The target is a cupin 2 conserved barrel domain-containing protein from Chloroflexota. Its site is a surface of strands and adjoining loops, where aromatic and other nonpolar side chains lie alongside acidic ones. The binder is an antibody Fv.

Target sequence: MPKIEYSTRLAYPPTDTRRIDPVESSPDNYKVLLENEHVRMLEMIVPAGGSDNKHSHPDETVYFITGGKTSIVDENGDTMEAELPGGATKWHPAWTHQVTNTGDTEIRAFIVDSKK

Starting design: VH: EVQLQQSGPELVQPGASVKISCKTSGYDITYHVMHWVKQSHGKSLEWIGGIHEYFDFTSYKQSFKDKATLTVDKSSSTAYMELNSLTSEDSAVYYCATGAESYWGQGTLVTVSA VL: DILLTQSPAILSVSPGERVSFSCRASQSVGNNLHWFQQRINGSPRLLIEYVSNLASGIPSRFSGSGSGTDFTLTINSVESEDIADYYCQQRKGSPTTFGSGTKLEIK

Predicted complex (target, then binder):
Amino acid sequence: MPKIEYSTRLAYPPTDTRRIDPVESSPDNYKVLLENEHVRMLEMIVPAGGSDNKHSHPDETVYFITGGKTSIVDENGDTMEAELPGGATKWHPAWTHQVTNTGDTEIRAFIVDSKK
Amino acid sequence: EVQLQQSGPELVQPGASVKISCKTSGYDITYHVMHWVKQSHGKSLEWIGGIHEYFDFTSYKQSFKDKATLTVDKSSSTAYMELNSLTSEDSAVYYCATGAESYWGQGTLVTVSA
Amino acid sequence: DILLTQSPAILSVSPGERVSFSCRASQSVGNNLHWFQQRINGSPRLLIEYVSNLASGIPSRFSGSGSGTDFTLTINSVESEDIADYYCQQRKGSPTTFGSGTKLEIK
Repeated sequence: MPKIEYSTRLAYPPTDTRRIDPVESSPDNYKVLLENEHVRMLEMIVPAGGSDNKHSHPDETVYFITGGKTSIVDENGDTMEAELPGGATKWHPAWTHQVTNTGDTEIRAFIVDSKK
Repeated sequence: EVQLQQSGPELVQPGASVKISCKTSGYDITYHVMHWVKQSHGKSLEWIGGIHEYFDFTSYKQSFKDKATLTVDKSSSTAYMELNSLTSEDSAVYYCATGAESYWGQGTLVTVSA
Repeated sequence: DILLTQSPAILSVSPGERVSFSCRASQSVGNNLHWFQQRINGSPRLLIEYVSNLASGIPSRFSGSGSGTDFTLTINSVESEDIADYYCQQRKGSPTTFGSGTKLEIK
């Protein structure tokens, strides 16, 4: 069976109704910790050598409980690498991406997705 | 409207360095990869490298690792490529491109005189 | 590096003819194969991404097909404005590479 080639095919930017919910697309990697009319807070867990599936966030704030090395494919199809330590805090505007943990340790983070 | 405006042509002597700029408007290069591409006269396109400011990520084709240095100044929305130790083989048009190469600069001609 | 071989190096056709450009990869690139047009003194222009998806503003006379290692760009009725060099590009492997190019001439 042909496998899904997330790294070779990305949907065009989702400015429409086709947002990809991380909890639905990657239920093993994302769970909701808190949700109200202002924010959705997630816990992200990516095991060593593991990957999530392509998913979307609104404007997001991320706190890395543990950090690590990642390979990321964005909605344009560009691949990039990032290495962030535990305690790192990042903000990113809305985007769609897929993350692979290329390191030897689990990556765990809190994510706050803005509903505004 | 997205625009990538490159610095003007350079005529330089062997052994010198040049720094080519690529100013962006209508597109936030902080969160996207900026690619750089070489095209020697009458030849194909050759990828040099890419830079992603947000992730502090830079990748180079192996043959350009000691030739090119990529940087971004997000306060001015400008990407830079510096080429060092120039030789006649470096004479080419150099392009910046982003959005998975859907947006291109106009090119910067670098001519290395004998 | 993944080598992209384009053939032929030069295509010379009359206006209105159908023309096809071949791109062959040294190893599978899946569907991560893209086509660019470059007119004389111009910057490269994205024509097709992911084998068959026309970029914004590209006329419908352009189409793409193929998979894996063999890909084709087709212009179903060539117009004089199509005089250009055409390049395929793969973004599956690192580094990203471009094909050798095919020059289109109009008789």

All structures and binding effects described here are computed predictions, and none has been measured. Binder residues carry H: or L: for the heavy or light chain, and target residues have no prefix. Numbering runs sequentially along each chain rather than following an antibody scheme.

At the start, the heavy chain makes the main contacts. H:Tyr31 and H:Tyr54 lie against Trp91 and His92, while H:His52, H:Phe55 and H:Phe57 gather around Met80. Asp78 meets H:Val33 and H:His35, with the like charge of H:Glu101 close by.

Round 1 tests H:Tyr54Phe in CDR-H2. The tyrosine rests on Lys90, Trp91 and His92, hydrogen-bonding through its backbone to Lys90 and through its side chain to the Trp91 backbone. It seems that the change is very unfavorable to predicted binding. The variant cannot be placed reliably on the target. Only a hydroxyl is removed, which suggests that the bond to Trp91 matters.

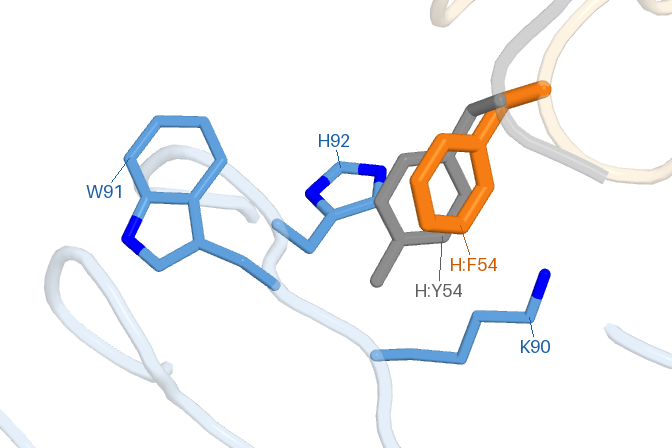
H:Tyr54Phe is shown with the old side chain gray, the new one orange, and target residues Lys90, Trp91 and His92 blue. Here and below, any dashes link polar atoms that lie close in one sampled model; the discussion ignores those that don't recur across predictions.

Round 2 combines H:His32Ile + L:Gly30Ser + L:Asn32Asp + L:Tyr50Trp. H:His32 grazes Asn76, L:Tyr50 grazes Arg9, Asn76 and Gly77, and the other two lack steady contacts. Here is the call for this set: predicted binding is sharply down. No dependable pose emerges, and such faint original contacts do not explain why.

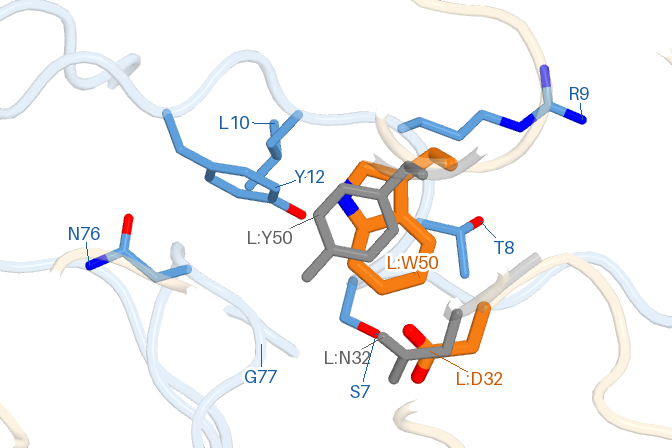
L:Tyr50Trp and L:Asn32Asp are shown with Arg9, Tyr12, Asn76 and Gly77.

Round 3 tries H:His32Lys + L:Asn31Leu + L:Glu49Arg + L:Tyr50His. H:His32 and L:Tyr50 sit as just described, L:Asn31 brushes Arg9, and the framework residue L:Glu49 brushes Tyr12. What happens to predicted binding is that it goes down. The pose shifts, L:His50 settles against Asn76, and L:Arg91 gains a salt bridge to Asp78. These gains leave the decline unexplained.

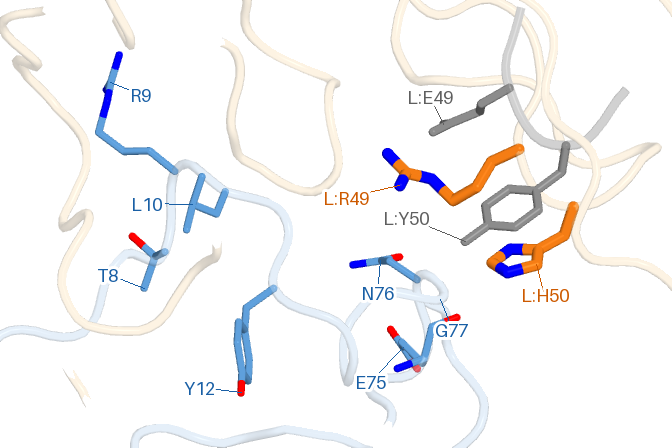
L:Tyr50His and L:Glu49Arg are shown with Arg9, Tyr12 and Asn76.

Round 4 makes H:His35Arg in CDR-H1, where the histidine hydrogen-bonds to Asp78. The change appears strongly unfavorable to modelled binding, and the complex loses its defined arrangement. Although arginine complements an aspartate in charge, it is probably too long for this position.

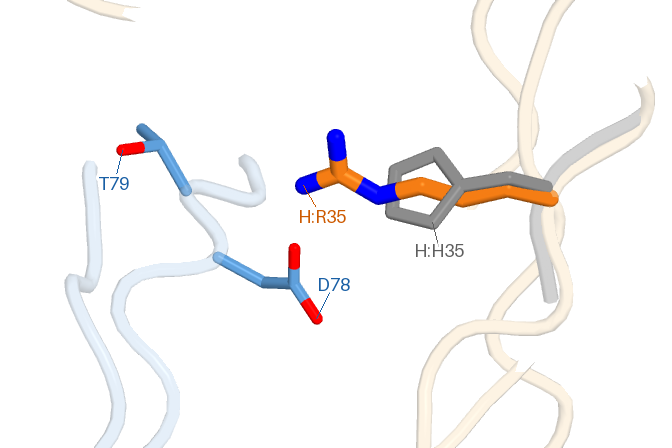
H:His35Arg is overlaid on the earlier pose beside Asp78 and Thr79.

Round 5 tests H:Tyr54Lys, replacing the ring that lies on Lys90, Trp91 and His92. The call is that predicted binding is far down. No convincing pose remains, plausibly because lysine gives up the flat packing surface and brings a positive charge toward Lys90.

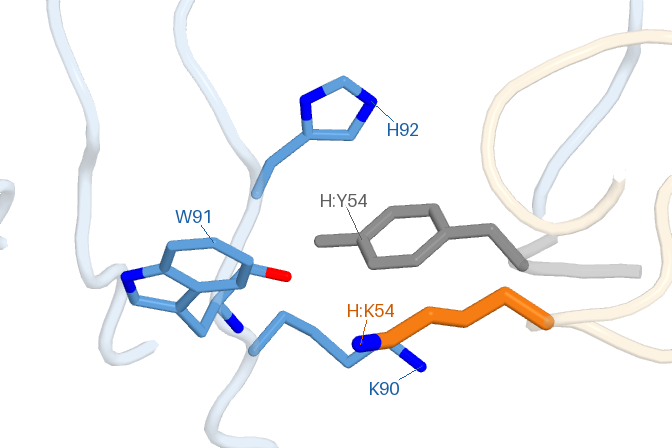
H:Tyr54Lys is overlaid on the earlier pose beside Lys90, Trp91 and His92.

Round 6 combines H:Tyr31Ile + H:Phe57Gln + L:Glu49Ser + L:Tyr50Phe. H:Tyr31 covers Trp91, His92 and Pro93, H:Phe57 leans on Met80 and Glu81, and the light-chain pair makes only glancing contacts. What happens to computed binding is that it falls steeply. The antibody's placement becomes uncertain. Losing two packing rings is a likely cause, though no change is isolated.

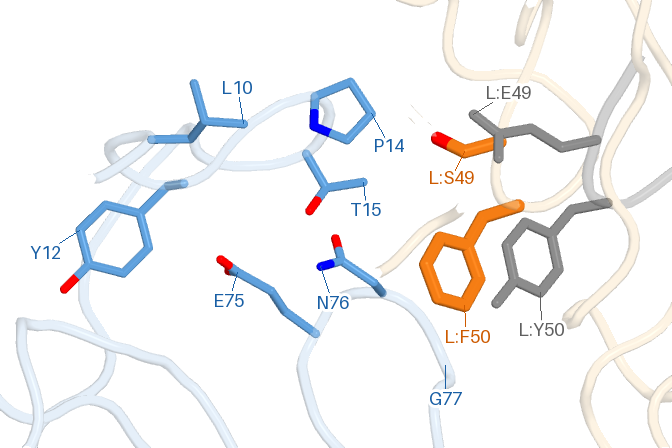
L:Tyr50Phe and L:Glu49Ser are shown with Tyr12, Asn76 and Gly77.

Round 7, still working from the starting design, makes H:His52Asn + H:Ser102Gly + L:Asn32Tyr + L:Lys92Leu. H:His52 contacts Met80, L:Lys92 skims Glu5, and the others have no steady partner. This set seems highly favorable to predicted binding, and all four changes are carried forward. The pose shifts so that H:Val33 also reaches Met80, which H:Asn52 still touches. The other new residues make no lasting contact. Better enclosure of the methionine may contribute, but no single change can take the credit.

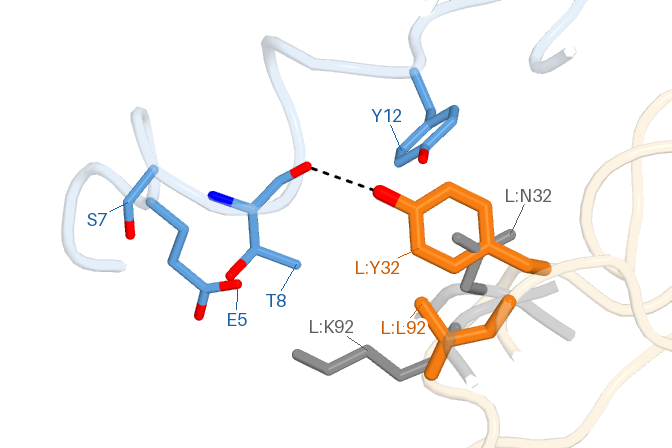
L:Asn32Tyr and L:Lys92Leu are shown with Glu5, Ser7, Thr8 and Tyr12.

Round 8 tests L:Ser94Pro, at a CDR-L3 position without steady target contact. Here the call is that predicted binding is about flat, and the change is not kept. The pose moves, but proline also finds no partner, which probably accounts for the indifference.

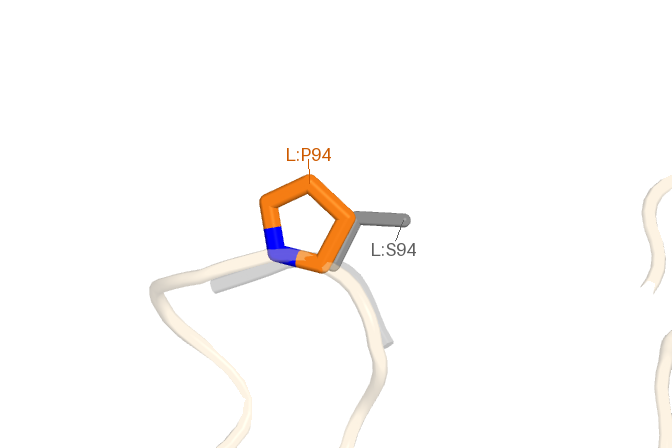
L:Ser94Pro is shown with the old binder overlaid on the new pose and no target residue close enough to draw.

Round 9 combines H:Phe57Ser + L:Tyr32Gly + L:Tyr50Leu + L:Arg91Leu. In the best design so far, H:Phe57 meets Met80 and Glu81, L:Tyr32 has no steady contact, L:Tyr50 rests on Tyr12, and L:Arg91 forms a salt bridge with Asp78. With this set, modelled binding goes down. In a shifted pose, H:Ser57 bonds to the Glu81 backbone and H:Phe55 reaches Leu84. These gains apparently cannot repay the loss of the salt bridge, the ring packing, and the contact of H:Ala100 with Asn76.

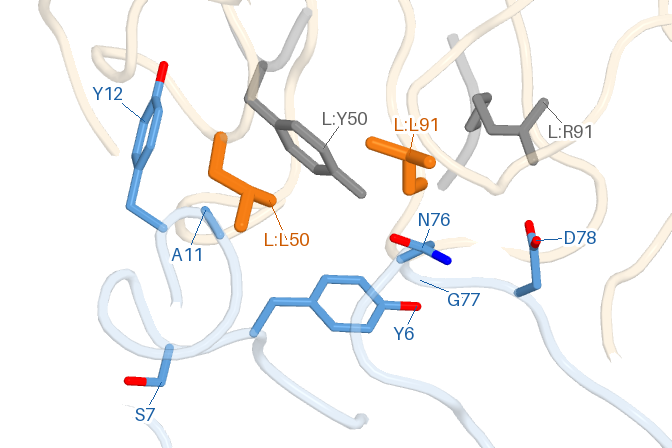
L:Tyr50Leu and L:Arg91Leu are shown with Tyr6, Tyr12, Gly77 and Asp78.

Round 10 makes H:Asn52Thr, where the asparagine lies against Met80. It seems that threonine is very unfavorable to predicted binding. No trustworthy pose is found. Unlike histidine and asparagine, threonine branches right beside the backbone, which may distort this part of CDR-H2.

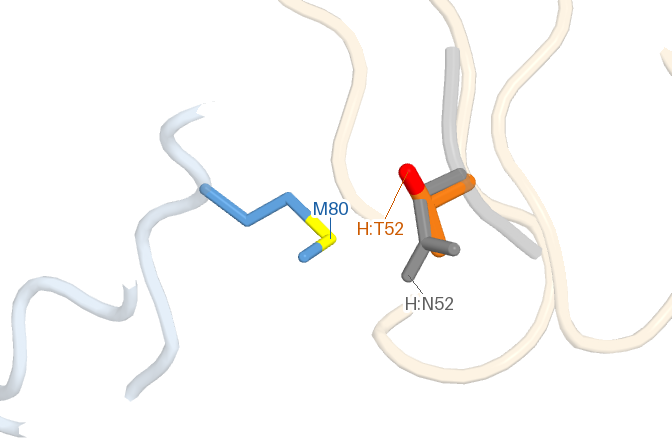
H:Asn52Thr is overlaid on the earlier pose beside Met80.

Round 11 tests H:Gly99Leu in CDR-H3, where glycine only just reaches Asn76. The call for leucine is that computed binding is sharply down. The complex has no clear arrangement, perhaps because a branched, nonpolar side chain fits poorly beside the polar Asn76 and Asp78.

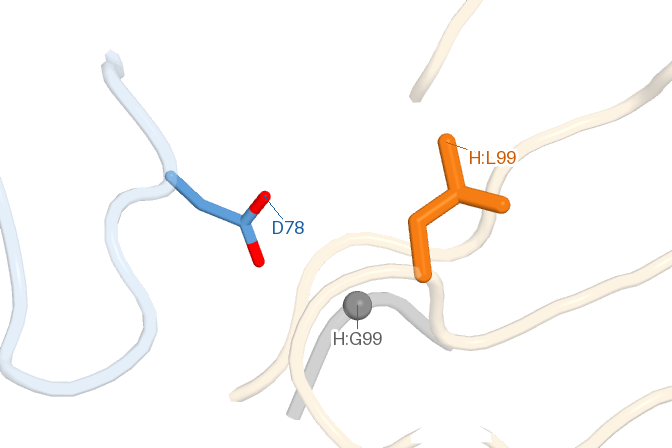
H:Gly99Leu is overlaid on the earlier pose beside Asp78.

Round 12 tests H:Gly99Lys, replacing the same glycine at the edge of Asn76. What happens to predicted binding is that it goes up, and the change joins the best design so far. Lysine lies against Asn76, and in the adjusted pose the H:Ala100 backbone hydrogen-bonds to Asp78. A flexible, unbranched chain may fit where leucine does not. Its positive charge probably also suits the acidic surroundings, although it forms no salt bridge in the model.

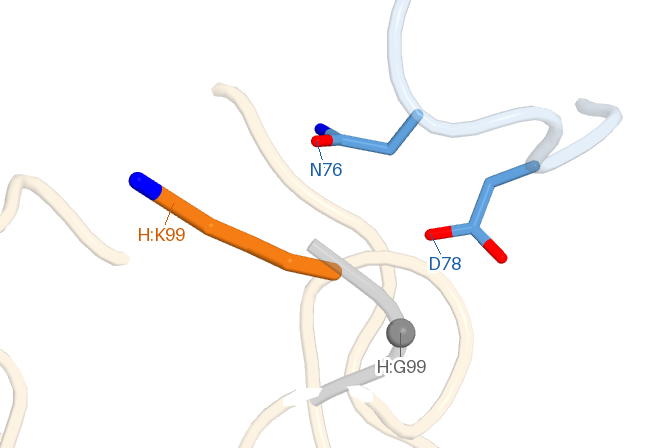
H:Gly99Lys is shown with Asn76 and Asp78.

Round 13 makes H:Tyr31Phe, at the CDR-H1 ring covering Trp91, His92 and Pro93. The change seems inconsequential for predicted binding, and tyrosine stays. Phenylalanine keeps the same partners despite a shift in pose, so this hydroxyl, unlike that of H:Tyr54, looks dispensable.

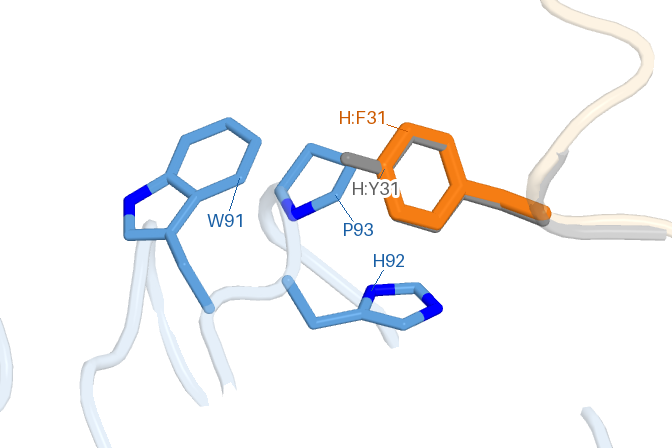
H:Tyr31Phe is shown with Trp91, His92 and Pro93.

Round 14 makes H:Tyr31Arg, replacing that same ring on Trp91, His92 and Pro93. Here is the call: modelled binding is far down. The variant has no reliable placement. Together with the previous round, this suggests that the patch needs an aromatic face, which a flexible, charged chain cannot supply.

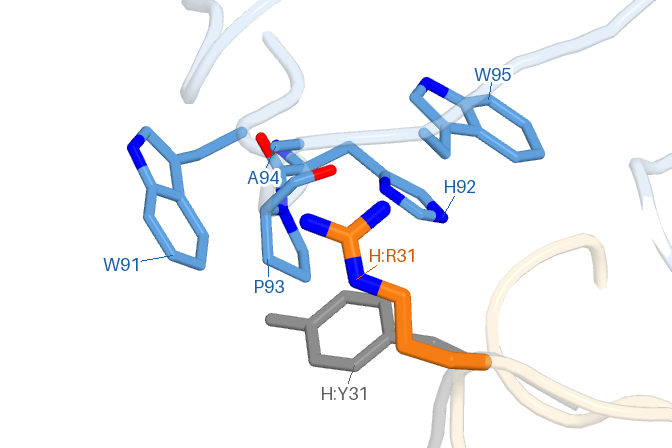
H:Tyr31Arg is overlaid on the earlier pose beside Trp91, His92, Pro93 and Trp95.

Round 15 combines H:Tyr54Ser + L:Gly30Ala + L:Tyr50His + L:Leu92Asp. H:Tyr54 holds its original contacts, L:Gly30 grazes Tyr6, L:Tyr50 now rests on Pro13 and Pro14, and L:Leu92 has no steady partner. With these changes, predicted binding goes down. H:Ser54 keeps only the backbone bond to Lys90, and L:His50 leaves the prolines. H:Phe55 gains contacts with Lys90 and His92, which may partly offset the lost packing.

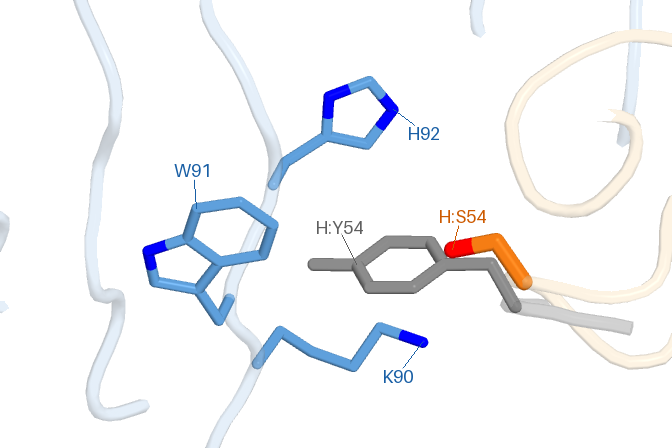
H:Tyr54Ser is shown with Lys90, Trp91 and His92.

Round 16 tests H:Tyr54Glu, again at the ring spanning Lys90 to His92. Glutamate appears strongly unfavorable to computed binding. It retains the backbone bond to Lys90 and adds a hydrogen bond to His92, while L:Tyr32 engages Thr8. These contacts seem a poor substitute for the ring and its bond to Trp91.

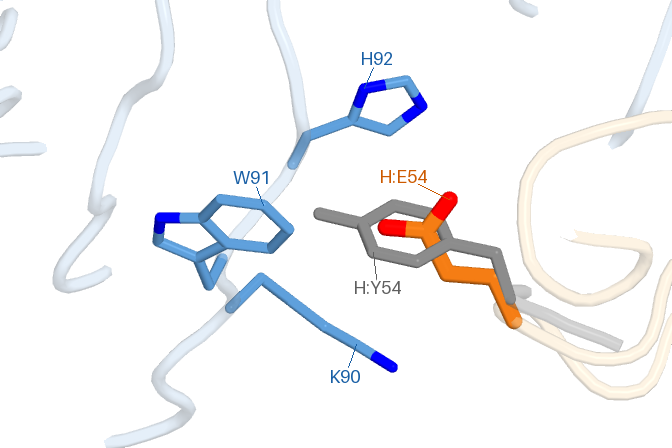
H:Tyr54Glu is shown with Lys90, Trp91 and His92.

Round 17 combines H:Tyr54Leu + H:Ala100Tyr + L:Arg91His + L:Ser94Trp. H:Tyr54 sits as before, H:Ala100 touches Asn76 and bonds to Asp78, L:Arg91 pairs with Asp78, and L:Ser94 lacks a steady contact. The call for this set is that predicted binding is steeply down. No credible pose results, possibly because the contacts at Trp91 and Asp78 are disturbed together.

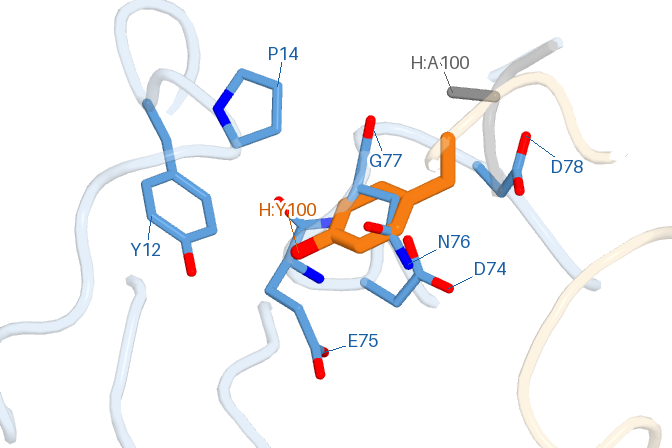
H:Ala100Tyr is overlaid on the earlier pose beside Asn76, Gly77 and Asp78.

The best design overall comes from round 12 and carries H:His52Asn + H:Gly99Lys + H:Ser102Gly + L:Asn32Tyr + L:Lys92Leu. It is predicted to bind far better than the start, with a confidently modelled interface.

Final design: VH: EVQLQQSGPELVQPGASVKISCKTSGYDITYHVMHWVKQSHGKSLEWIGGINEYFDFTSYKQSFKDKATLTVDKSSSTAYMELNSLTSEDSAVYYCATKAEGYWGQGTLVTVSA VL: DILLTQSPAILSVSPGERVSFSCRASQSVGNYLHWFQQRINGSPRLLIEYVSNLASGIPSRFSGSGSGTDFTLTINSVESEDIADYYCQQRLGSPTTFGSGTKLEIK

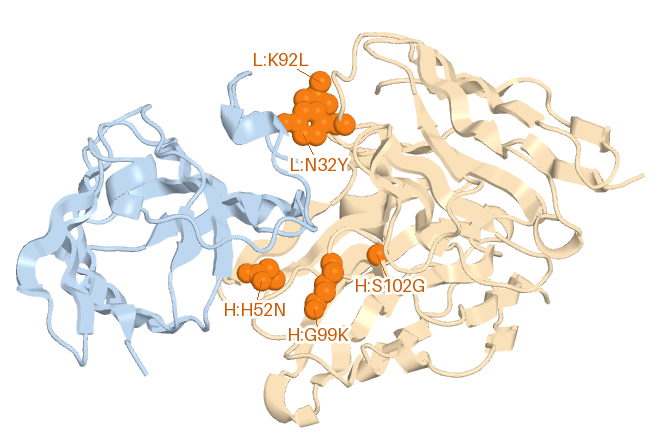
The whole final complex is shown with the target pale blue, the binder pale orange, and side chains that differ from the start as orange spheres.

Against this target, the predictions favor aromatic rings on Trp91 and His92. H:54 calls for tyrosine, apparently for both ring and hydroxyl, whereas H:31 accepts tyrosine or phenylalanine. Around Met80, the favored design places H:Val33, H:Asn52, H:Phe55 and H:Phe57, with H:Phe55 also reaching Ile72, Ala82 and Trp95.

Around Asn76 and Asp78, the predictions favor hydrogen-bond donors and well-placed positive charge, supplied by H:His35, H:Lys99, the H:Ala100 backbone and L:Arg91. L:Tyr32 on Leu10 and L:Tyr50 on Pro13 and Pro14 extend the interface, though neither is tested alone. The changes to avoid, by these predictions, are replacing H:Tyr54 and placing arginine at H:31 or H:35, threonine at H:52, or leucine at H:99.